# Side-chain replacements in a nanobody designed against ribonuclease VapC

The starting design was a 126-residue nanobody (VHH) modeled against a largely helical surface of the bacterial ribonuclease VapC.

Target sequence: MNGLSYLLDTNIIIGLLIGNPDAIARLAGIDSPSCAYSAITRMELLSFPDLTDVEAAFIRQLLEPMTYLAVSRAIEDSTIEFRQFHRVKLPDAIIAATAQTHGLQLLTLDKKLAARL

Starting nanobody: EVQLVESGGGLVQPGGSLRLSCAASGRLSDYDILAWYRQAPGKGRELVAGILKIGMTNYADSVKGRFTISRDNAKNTLYLQMNSLRPEDTAVYYCVARRYAFSYEEYDDDEKYDYWGQGTLVTVSS

Here is the predicted structure of the unmutated complex.
């Protein structure tokens, strides 16, 4: 899928939904068709306990123009290697591996995760 | 916490228009989502429209193109402009202010925040 440049992680998407100024600023000038999100991010956003119908509606609306990236065998292998060199939780490793495998710049509010890429 | 008071409901003929207002005792800008819900007699509450701080809006399919949600932060008021009203729009309309339970660093409350007005009745009938 041509035109992808960015992988948005869960916390940058949450930041946008709640109006966090840092998230808004980091996404300024970036259009949704150039963005992707991982399987981990989809699961984290939509599995929050007591998620209301209006919250789910906005999450789905925000994700709809972006590209969903499932976990492939290549991403699994990359996740394994990433965790061999970095002390990160499995979800973060999968997100990082998704970005690396697809050649995308990870957009996140998590400075430690961003620094490992 | 906030108290919400809806106004602007009433009886209107099919094809008519109404503008609902929701006044708040506290700052509506402190909430992540503002929304209008409605409940017809004998039915559950349903989402009509929502608006985020960033201005993104969402509408139920049944009202798209006819209803417009908006807010005026200076007047601290949420609005619902309802055009081309139909009998099936008859319901009690509720203003809702909500915070997301999840936040990167702002989550320090283990309660969900859902504040509801008392409702205003809209009747669409010839």
């Amino acid at each position: 899928m041509n035109g992808l440049s960015y992988l948005l992680d869960t916390n940058i998407i949450i930041g946008l939904l709640i109006g966090n100024p840092d998230a808004i600023a980091r996404l300024a000038g970036i259009d949704s068709p150039s963005c992707a999100y991982s399987a981990i991010t989809r699961m984290e956003l939509l599995s929050f306990p007591d998620l209301t119908d209006v919250e789910a509606a906005f999450i789905r609306q925000l994700l709809e123009p972006m590209t969903y990236l499932a976990v492939s065998r290549a991403i699994e292998d990359s996740t394994i290697e990433f965790r061999q060199f970095h002390r990160v939780k499995l979800p973060d490793a999968i997100i990082a591996a998704t970005a690396q495998t697809h050649g995308l710049q990870l957009l996140t509010l998590d400075k430690k995760l961003a620094a490992r890429l | 916490e906030v108290q919400l008071v809806e106004s602007g409901g009433g009886l209107v003929q099919p094809g008519g228009s109404l503008r609902l207002s929701c006044a708040a005792s506290g700052r509506l800008s402190d909430y992540d989502i503002l929304a209008w819900y409605r409940q017809a007699p004998g039915k559950g509450r349903e989402l009509v429209a929502g608006i985020l701080k960033i201005g993104m809006t969402n509408y139920a399919d049944s009202v798209k193109g006819r209803f417009t949600i908006s807010r005026d932060n200076a007047k601290n008021t949420l609005y619902l402009q309802m055009n081309s009203l139909r009998p099936e729009d008859t319901a009690v309309y509720y203003c809702v202010a909500r915070r997301y339970a999840f936040s990167y660093e702002e989550y320090d409350d283990d309660e969900k925040y859902d504040y509801w007005g008392q409702g205003t009745l809209v009747t669409v009938s010839s």

Residues are numbered sequentially along each chain, not by an antibody scheme. Binder Ile33 in CDR1 and Leu52, Met56 and Asn58 in CDR2 gathered around target Phe58. From CDR3, Tyr100 lay against target Leu17, Ile18 and Glu55, while framework Tyr37 hydrogen-bonded to target Asp53. All structures and changes in binding were computed, and none was checked by experiment.

## 1. Gly55Asp, Asn58Tyr and Phe102Val

Our model suggested that Gly55Asp, Asn58Tyr and Phe102Val together enhanced recognition of the target, and this variant became the working design. In CDR2, Tyr58 gave up the asparagine's hydrogen bond to target Gln61 but covered target Ala57 as well as Phe58. In CDR3, Val102 kept target Ile14 and released Phe48. Binder Asp55 made no lasting contact. Broader aromatic packing may have helped, but no replacement was tested alone.

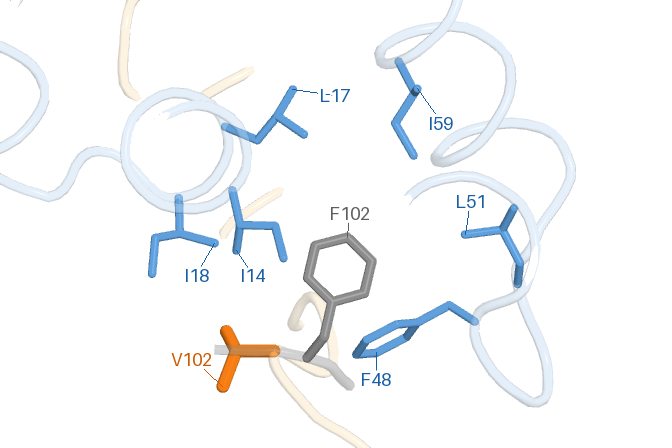
Phe102Val, with the old side chain in gray, the new one in orange and target residues, including Ile14 and Phe48, in blue. Each close-up shows one of several predicted models, with close polar atoms joined by dashes; the discussion ignores those that don't recur across predictions.

## 2. Leu52Trp, Val102Phe and Tyr104Trp

As for Leu52Trp, Val102Phe and Tyr104Trp, the binder was predicted to end up binding far worse, and all were discarded. No reliable pose emerged. Binder Leu52 had sat against target Leu17 and Phe58, Val102 against target Ile14, and Tyr104 against target Pro49. Each replacement added bulk, so crowding was a possible cause.

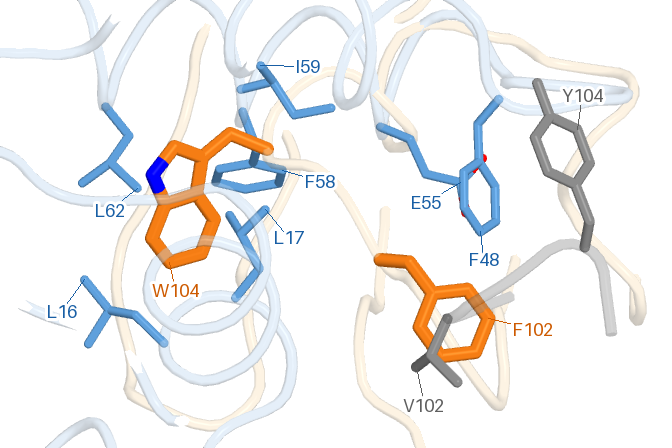
Tyr104Trp and Val102Phe superimposed on the earlier pose, with target residues including Leu17, Phe48 and Phe58.

## 3. Lys53Phe

As a result of Lys53Phe, predicted affinity fell sharply, and the lysine stayed. This CDR2 residue had only grazed target Ile18, and the variant could not be placed with confidence. So slight a contact did not explain so large a loss.

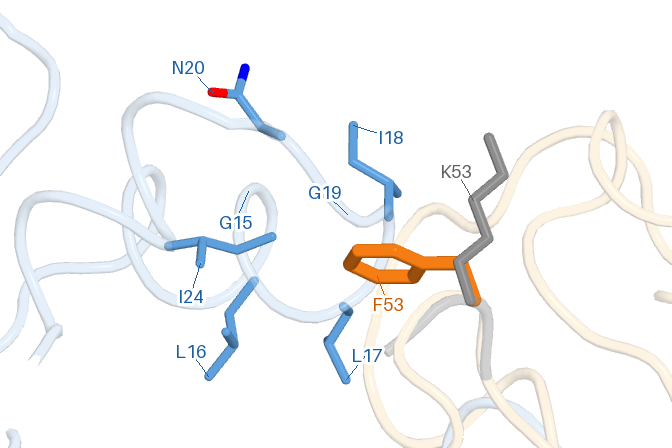
Lys53Phe laid onto the earlier pose, near target Leu17, Ile18 and Gly19.

## 4. Leu52Tyr

When Leu52Tyr was introduced into the working design, modeled binding was greatly weakened, so leucine was retained. Its branched side chain had fitted against target Leu17 and Phe58. A longer, rigid ring with a polar tip probably suited this nonpolar space poorly, although there was no dependable pose to confirm it.

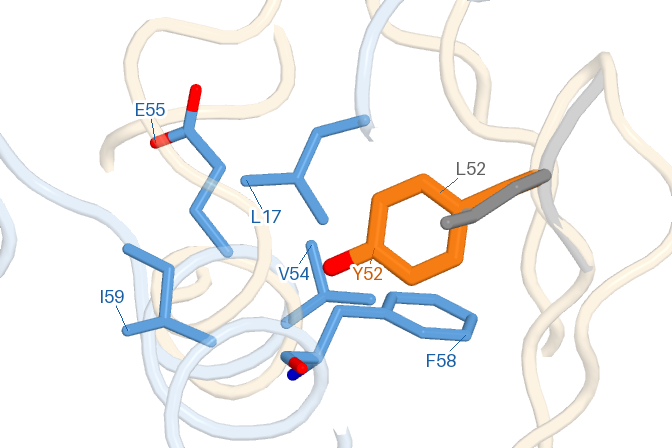
Leu52Tyr superimposed on the earlier pose, beside target Leu17 and Phe58.

## 5. Val102Ile

What Val102Ile did to predicted binding was essentially nothing, and valine remained. The isoleucine kept target Ile14 and also reached Phe48. There was apparently room for another carbon here, but the added contact brought no clear benefit.

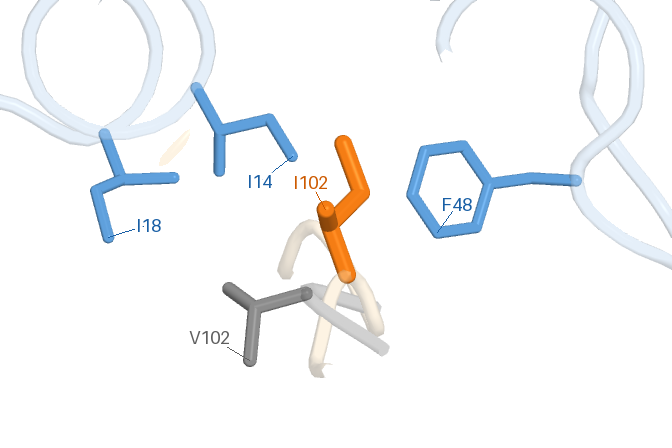
Val102Ile with target Ile14, Ile18 and Phe48.

## 6. Asp32Ile

When Asp32Ile was modeled, the stability of the complex was about the same, and the replacement was not kept. Either CDR1 side chain rested on target Ile18. Binder Val102 gained packing with target Leu51 and a backbone hydrogen bond to Glu55, while binder Ile33, Leu47 and Ile54 lost target Phe58, Asp53 and Ile24, respectively. These shifts may have offset one another.

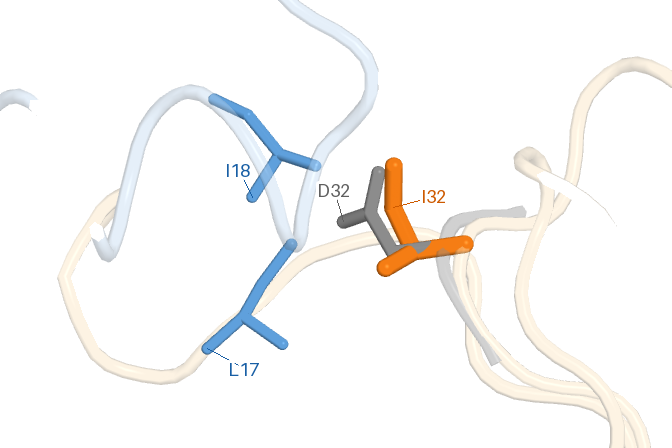
Asp32Ile beside target Leu17 and Ile18.

## 7. Ile51Lys and Val102Trp

Our model suggested that Ile51Lys with Val102Trp hindered recognition, and neither was adopted. Binder position 51 stayed at the edge of target Phe58. The tryptophan spread beyond target Ile14 to Leu17, Phe48, Leu51 and Ile59, but binder Asp32, Ile33 and Leu52 lost target Ile18, Phe58 and Leu17, respectively. The large ring may have displaced neighboring loops, or the lysine may have unsettled CDR2.

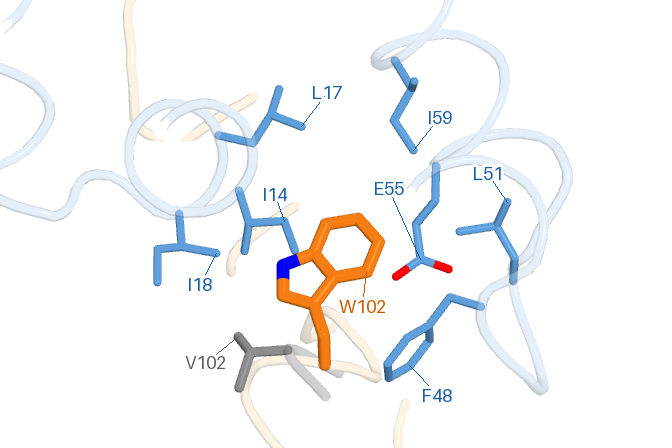
Val102Trp among target Ile14, Leu17, Phe48, Leu51 and Ile59.

## 8. Tyr100Phe

With Tyr100Phe, the nanobody was predicted to end up binding better, and the replacement joined the working design. The CDR3 ring still met target Ile18, Glu55 and Ile59, and now touched Leu17 in place of Ile14. Removing the hydroxyl plausibly spared the cost of burying a polar group among mostly aliphatic side chains.

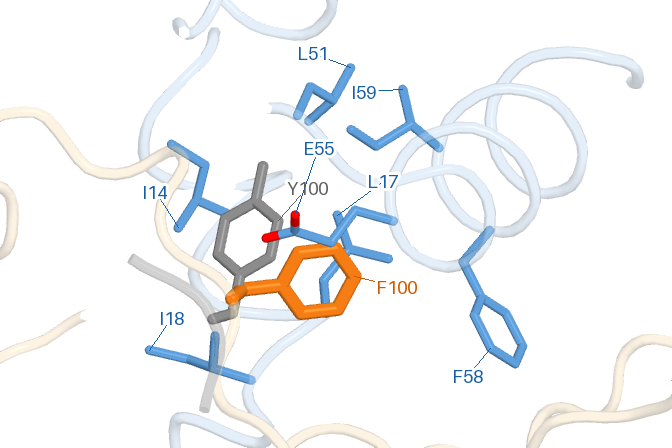
Tyr100Phe with target residues including Leu17, Ile18, Glu55 and Ile59.

## 9. Leu52Ile, Arg98Tyr and Tyr107Leu

As a result of Leu52Ile, Arg98Tyr and Tyr107Leu, computed affinity decreased, and the set was dropped. Binder Ile52 preserved the leucine's contacts. In CDR3, Tyr98 hydrogen-bonded to target Thr52 and touched Val54, but the arginine's salt bridge to target Glu55 was gone. Binder position 107 also lost target Phe48, and Phe100 lost target Ile59. Either the missing charge pair or the thinner packing could have been responsible.

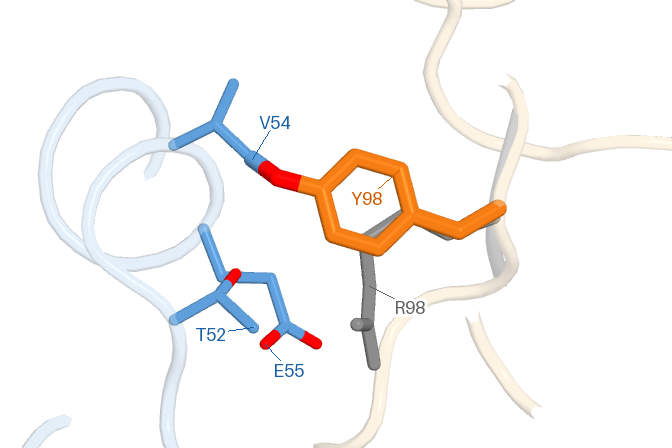
Arg98Tyr facing target Thr52, Val54 and Glu55.

## 10. Ile51Leu, Lys53His and Phe100Met

When Ile51Leu, Lys53His and Phe100Met were introduced, predicted binding was much weakened, and the working design stood. Binder Leu51 remained marginal, while His53 hydrogen-bonded to the target backbone at Leu17, Ile18 and Gly19. Binder Met100 held target Leu17 and Glu55 but lost Ile18 and Ile59. A flexible chain may have filled this site less well than a ring, and the new hydrogen bonds did not rescue the variant.

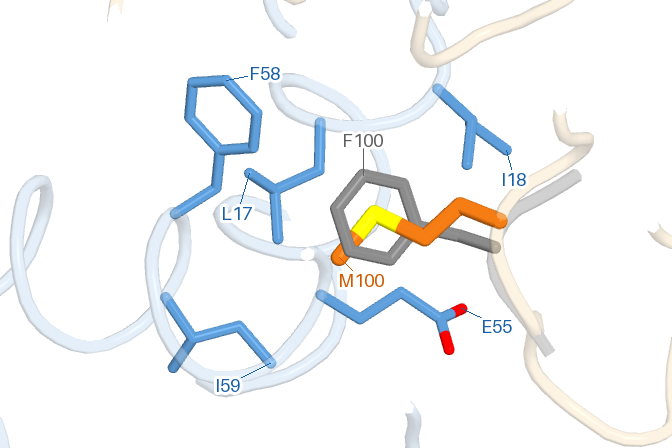
Phe100Met near target Leu17, Ile18, Glu55 and Ile59.

## 11. Asp32Gly, Ile54Leu and Phe100Glu

What Asp32Gly, Ile54Leu and Phe100Glu did to modeled binding was reduce it severely, and none was kept. Binder Gly32 lost target Ile18, and Leu54 in CDR2 traded target Leu16 for Gly19. Binder Glu100 merely brushed target Ile18 and Glu55, and packing thinned elsewhere. A carboxylate in a hydrophobic site, next to a target glutamate, was a likely liability.

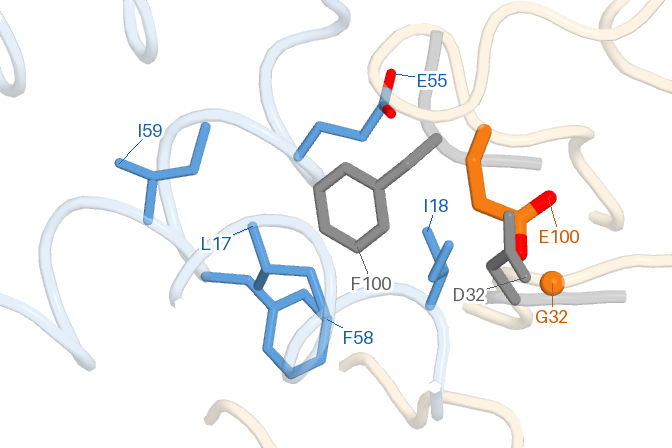
Phe100Glu and Asp32Gly with target Leu17, Ile18 and Glu55.

## 12. Tyr104Lys, Asp108Pro and Lys112Pro

When Tyr104Lys, Asp108Pro and Lys112Pro were modeled, the complex was essentially unaffected, and they were not carried forward. None of these CDR3 positions held a persistent target contact before or after, which probably explained their tolerance.

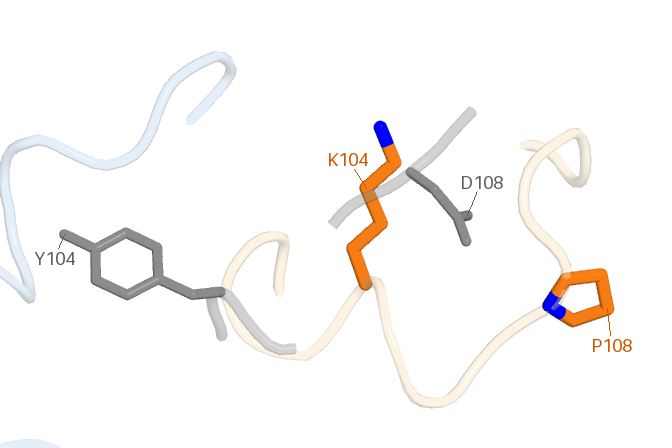
Tyr104Lys and Asp108Pro, with the old binder laid onto the new pose and no target residue close enough to draw.

## 13. Tyr104Glu

Our model suggested that Tyr104Glu did not appreciably affect recognition, and tyrosine stayed. Neither side chain engaged the target steadily. Together with the preceding step, this implied that charge of either sign mattered little at binder position 104.

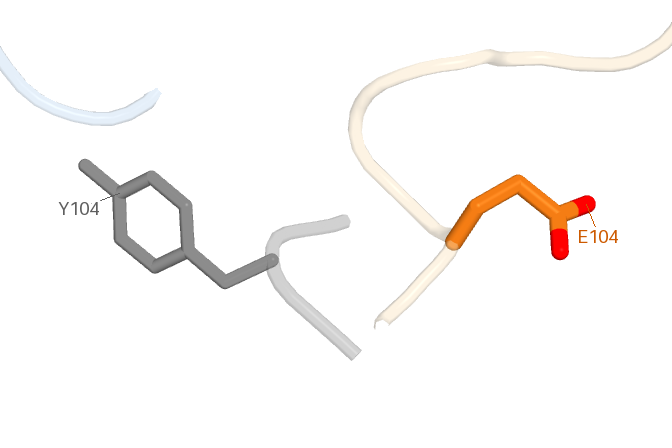
Tyr104Glu, with the old binder superimposed on the new pose and no target residue within drawing range.

## 14. Gly50His, Thr57Asn and Tyr58Arg

As for Gly50His, Thr57Asn and Tyr58Arg, the binder was expected to bind far worse, and they were set aside. In CDR2, Gly50 had skimmed target Phe58, Thr57 had made a backbone hydrogen bond to target Gln61, and Tyr58 had covered target Ala57 and Phe58. Added bulk and charge may have disrupted this patch, but the variant gave no trustworthy pose.

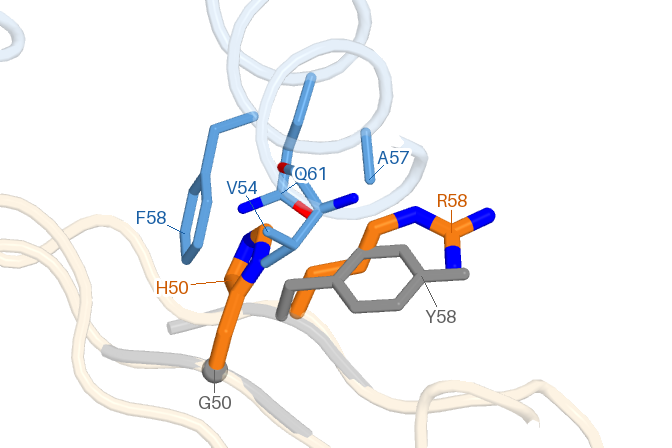
Tyr58Arg and Gly50His laid onto the earlier pose, with target Val54, Ala57, Phe58 and Gln61.

## 15. Ser103Ala and Asp114Glu

As a result of Ser103Ala and Asp114Glu, predicted affinity increased, and both CDR3 replacements entered the working design. Where the serine had scarcely reached target Ile14, the alanine settled against Ile18. Binder Glu114 came just within reach of target Thr52, Arg98 gained packing with target Val54 and Glu55, and Met56 regained target Gln61. A methyl group plausibly suited the hydrophobic surface better than a hydroxyl, although the two contributions were not separated.

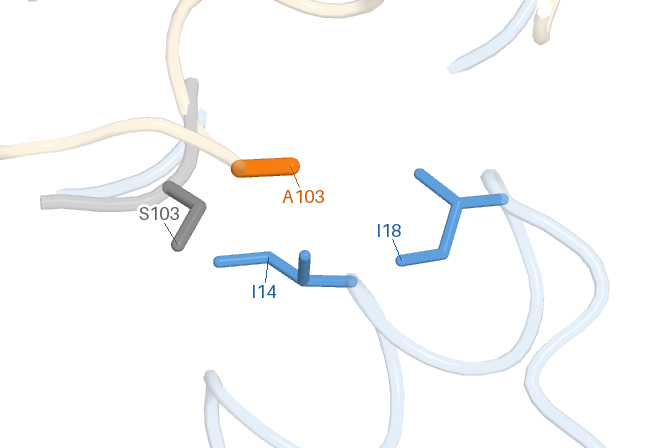
Ser103Ala beside target Ile14 and Ile18.

## 16. Ala35Glu, Tyr58Asp and Phe100Leu

When Ala35Glu, Tyr58Asp and Phe100Leu were introduced, computed binding was weakened, and they were rejected. Binder position 35 stayed peripheral to target Val54, Asp58 lost target Ala57, and Leu100 lost target Ile18, Phe58 and Ile59. Framework Tyr37 also let go of target Asp53. Smaller side chains and new negative charge near an acidic stretch of the target may both have contributed.

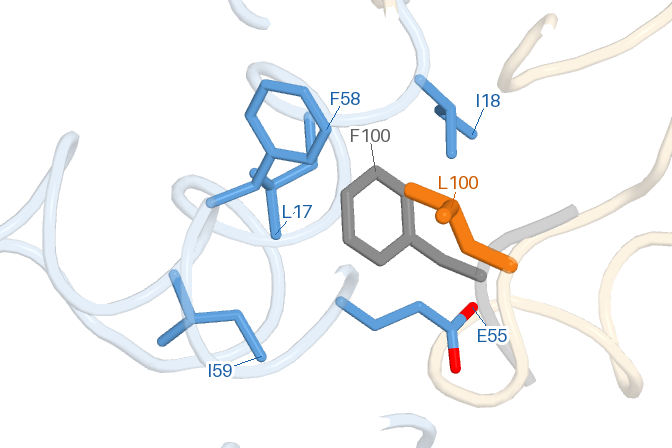
Phe100Leu among target Leu17, Ile18, Glu55, Phe58 and Ile59.

## 17. Arg98Lys

What Arg98Lys did to predicted binding was next to nothing, and arginine was retained. The lysine preserved the salt bridge to target Glu55 and the packing on Val54, and added Thr52. This suggested that either positive side chain could serve.

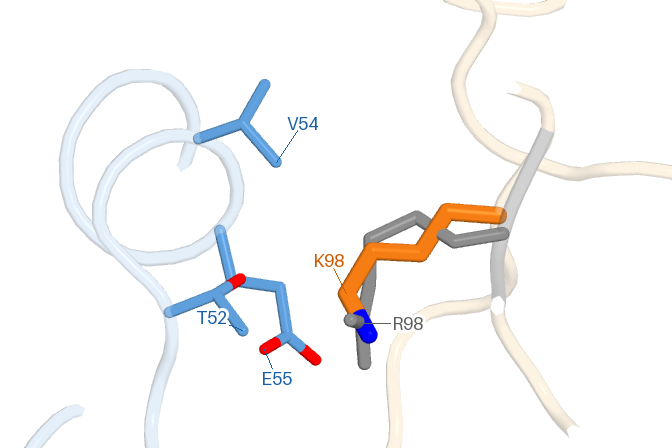
Arg98Lys with target Thr52, Val54 and Glu55.

## 18. Ile33Met, Ile54Glu and Phe100Trp

When Ile33Met, Ile54Glu and Phe100Trp were modeled, the complex was strongly destabilized, and none was adopted. Binder Met33 and Trp100 kept their predecessors' partners, while Glu54 exchanged target Leu16 for Gly19. Binder Asp32 lost target Ile18, and Arg98 shifted its packing from target Val54 and Glu55 to Thr52. A charge against target Ile24 or an oversized ring might have hurt, but the contacts did not clearly account for the size of the loss.

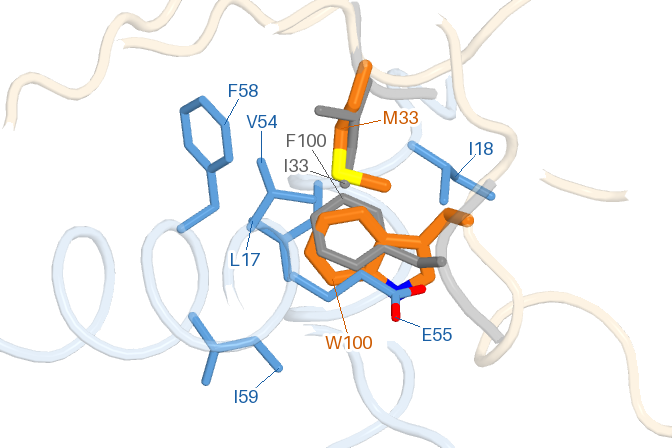
Phe100Trp and Ile33Met with target residues including Ile18, Val54, Glu55 and Phe58.

## The final design and what the target favors

The best design came from step 15 and was predicted to bind far better than the start, with a confidently modeled interface. It carried Gly55Asp, Asn58Tyr, Tyr100Phe, Phe102Val, Ser103Ala and Asp114Glu.

Final nanobody: EVQLVESGGGLVQPGGSLRLSCAASGRLSDYDILAWYRQAPGKGRELVAGILKIDMTYYADSVKGRFTISRDNAKNTLYLQMNSLRPEDTAVYYCVARRFAVAYEEYDDDEKYEYWGQGTLVTVSS

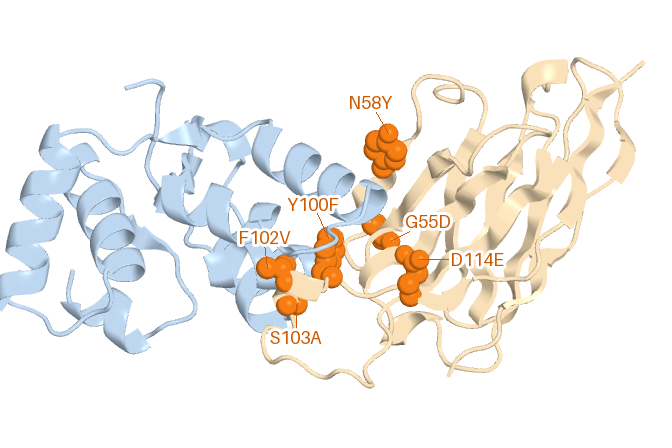
The final complex, with the target in pale blue, the binder in pale orange and side chains that differ from the start as orange spheres.

The predictions favored a closely fitted hydrophobic surface over target Leu17, Ile18 and Phe58, built from binder Ile33, Leu52, Met56, Tyr58 and Phe100 and flanked by Ile54, Val102 and Ala103. Single replacements supported phenylalanine over tyrosine at binder position 100, leucine over tyrosine at 52, and either valine or isoleucine at 102. Polar anchoring came from arginine or lysine at 98 opposite target Glu55, with hydrogen bonds from binder Tyr37 to target Asp53 and from binder Thr57 to target Gln61.

The predictions disfavored tyrosine at binder position 52 and phenylalanine at 53. Less certainly, because the replacements came in groups, they argued against other substitutes for binder Phe100, charges at 54 or 58, tryptophan at 102 and loss of the salt bridge. Added contacts alone did not ensure a predicted gain, and changes at CDR3 positions that stayed clear of the target made little difference.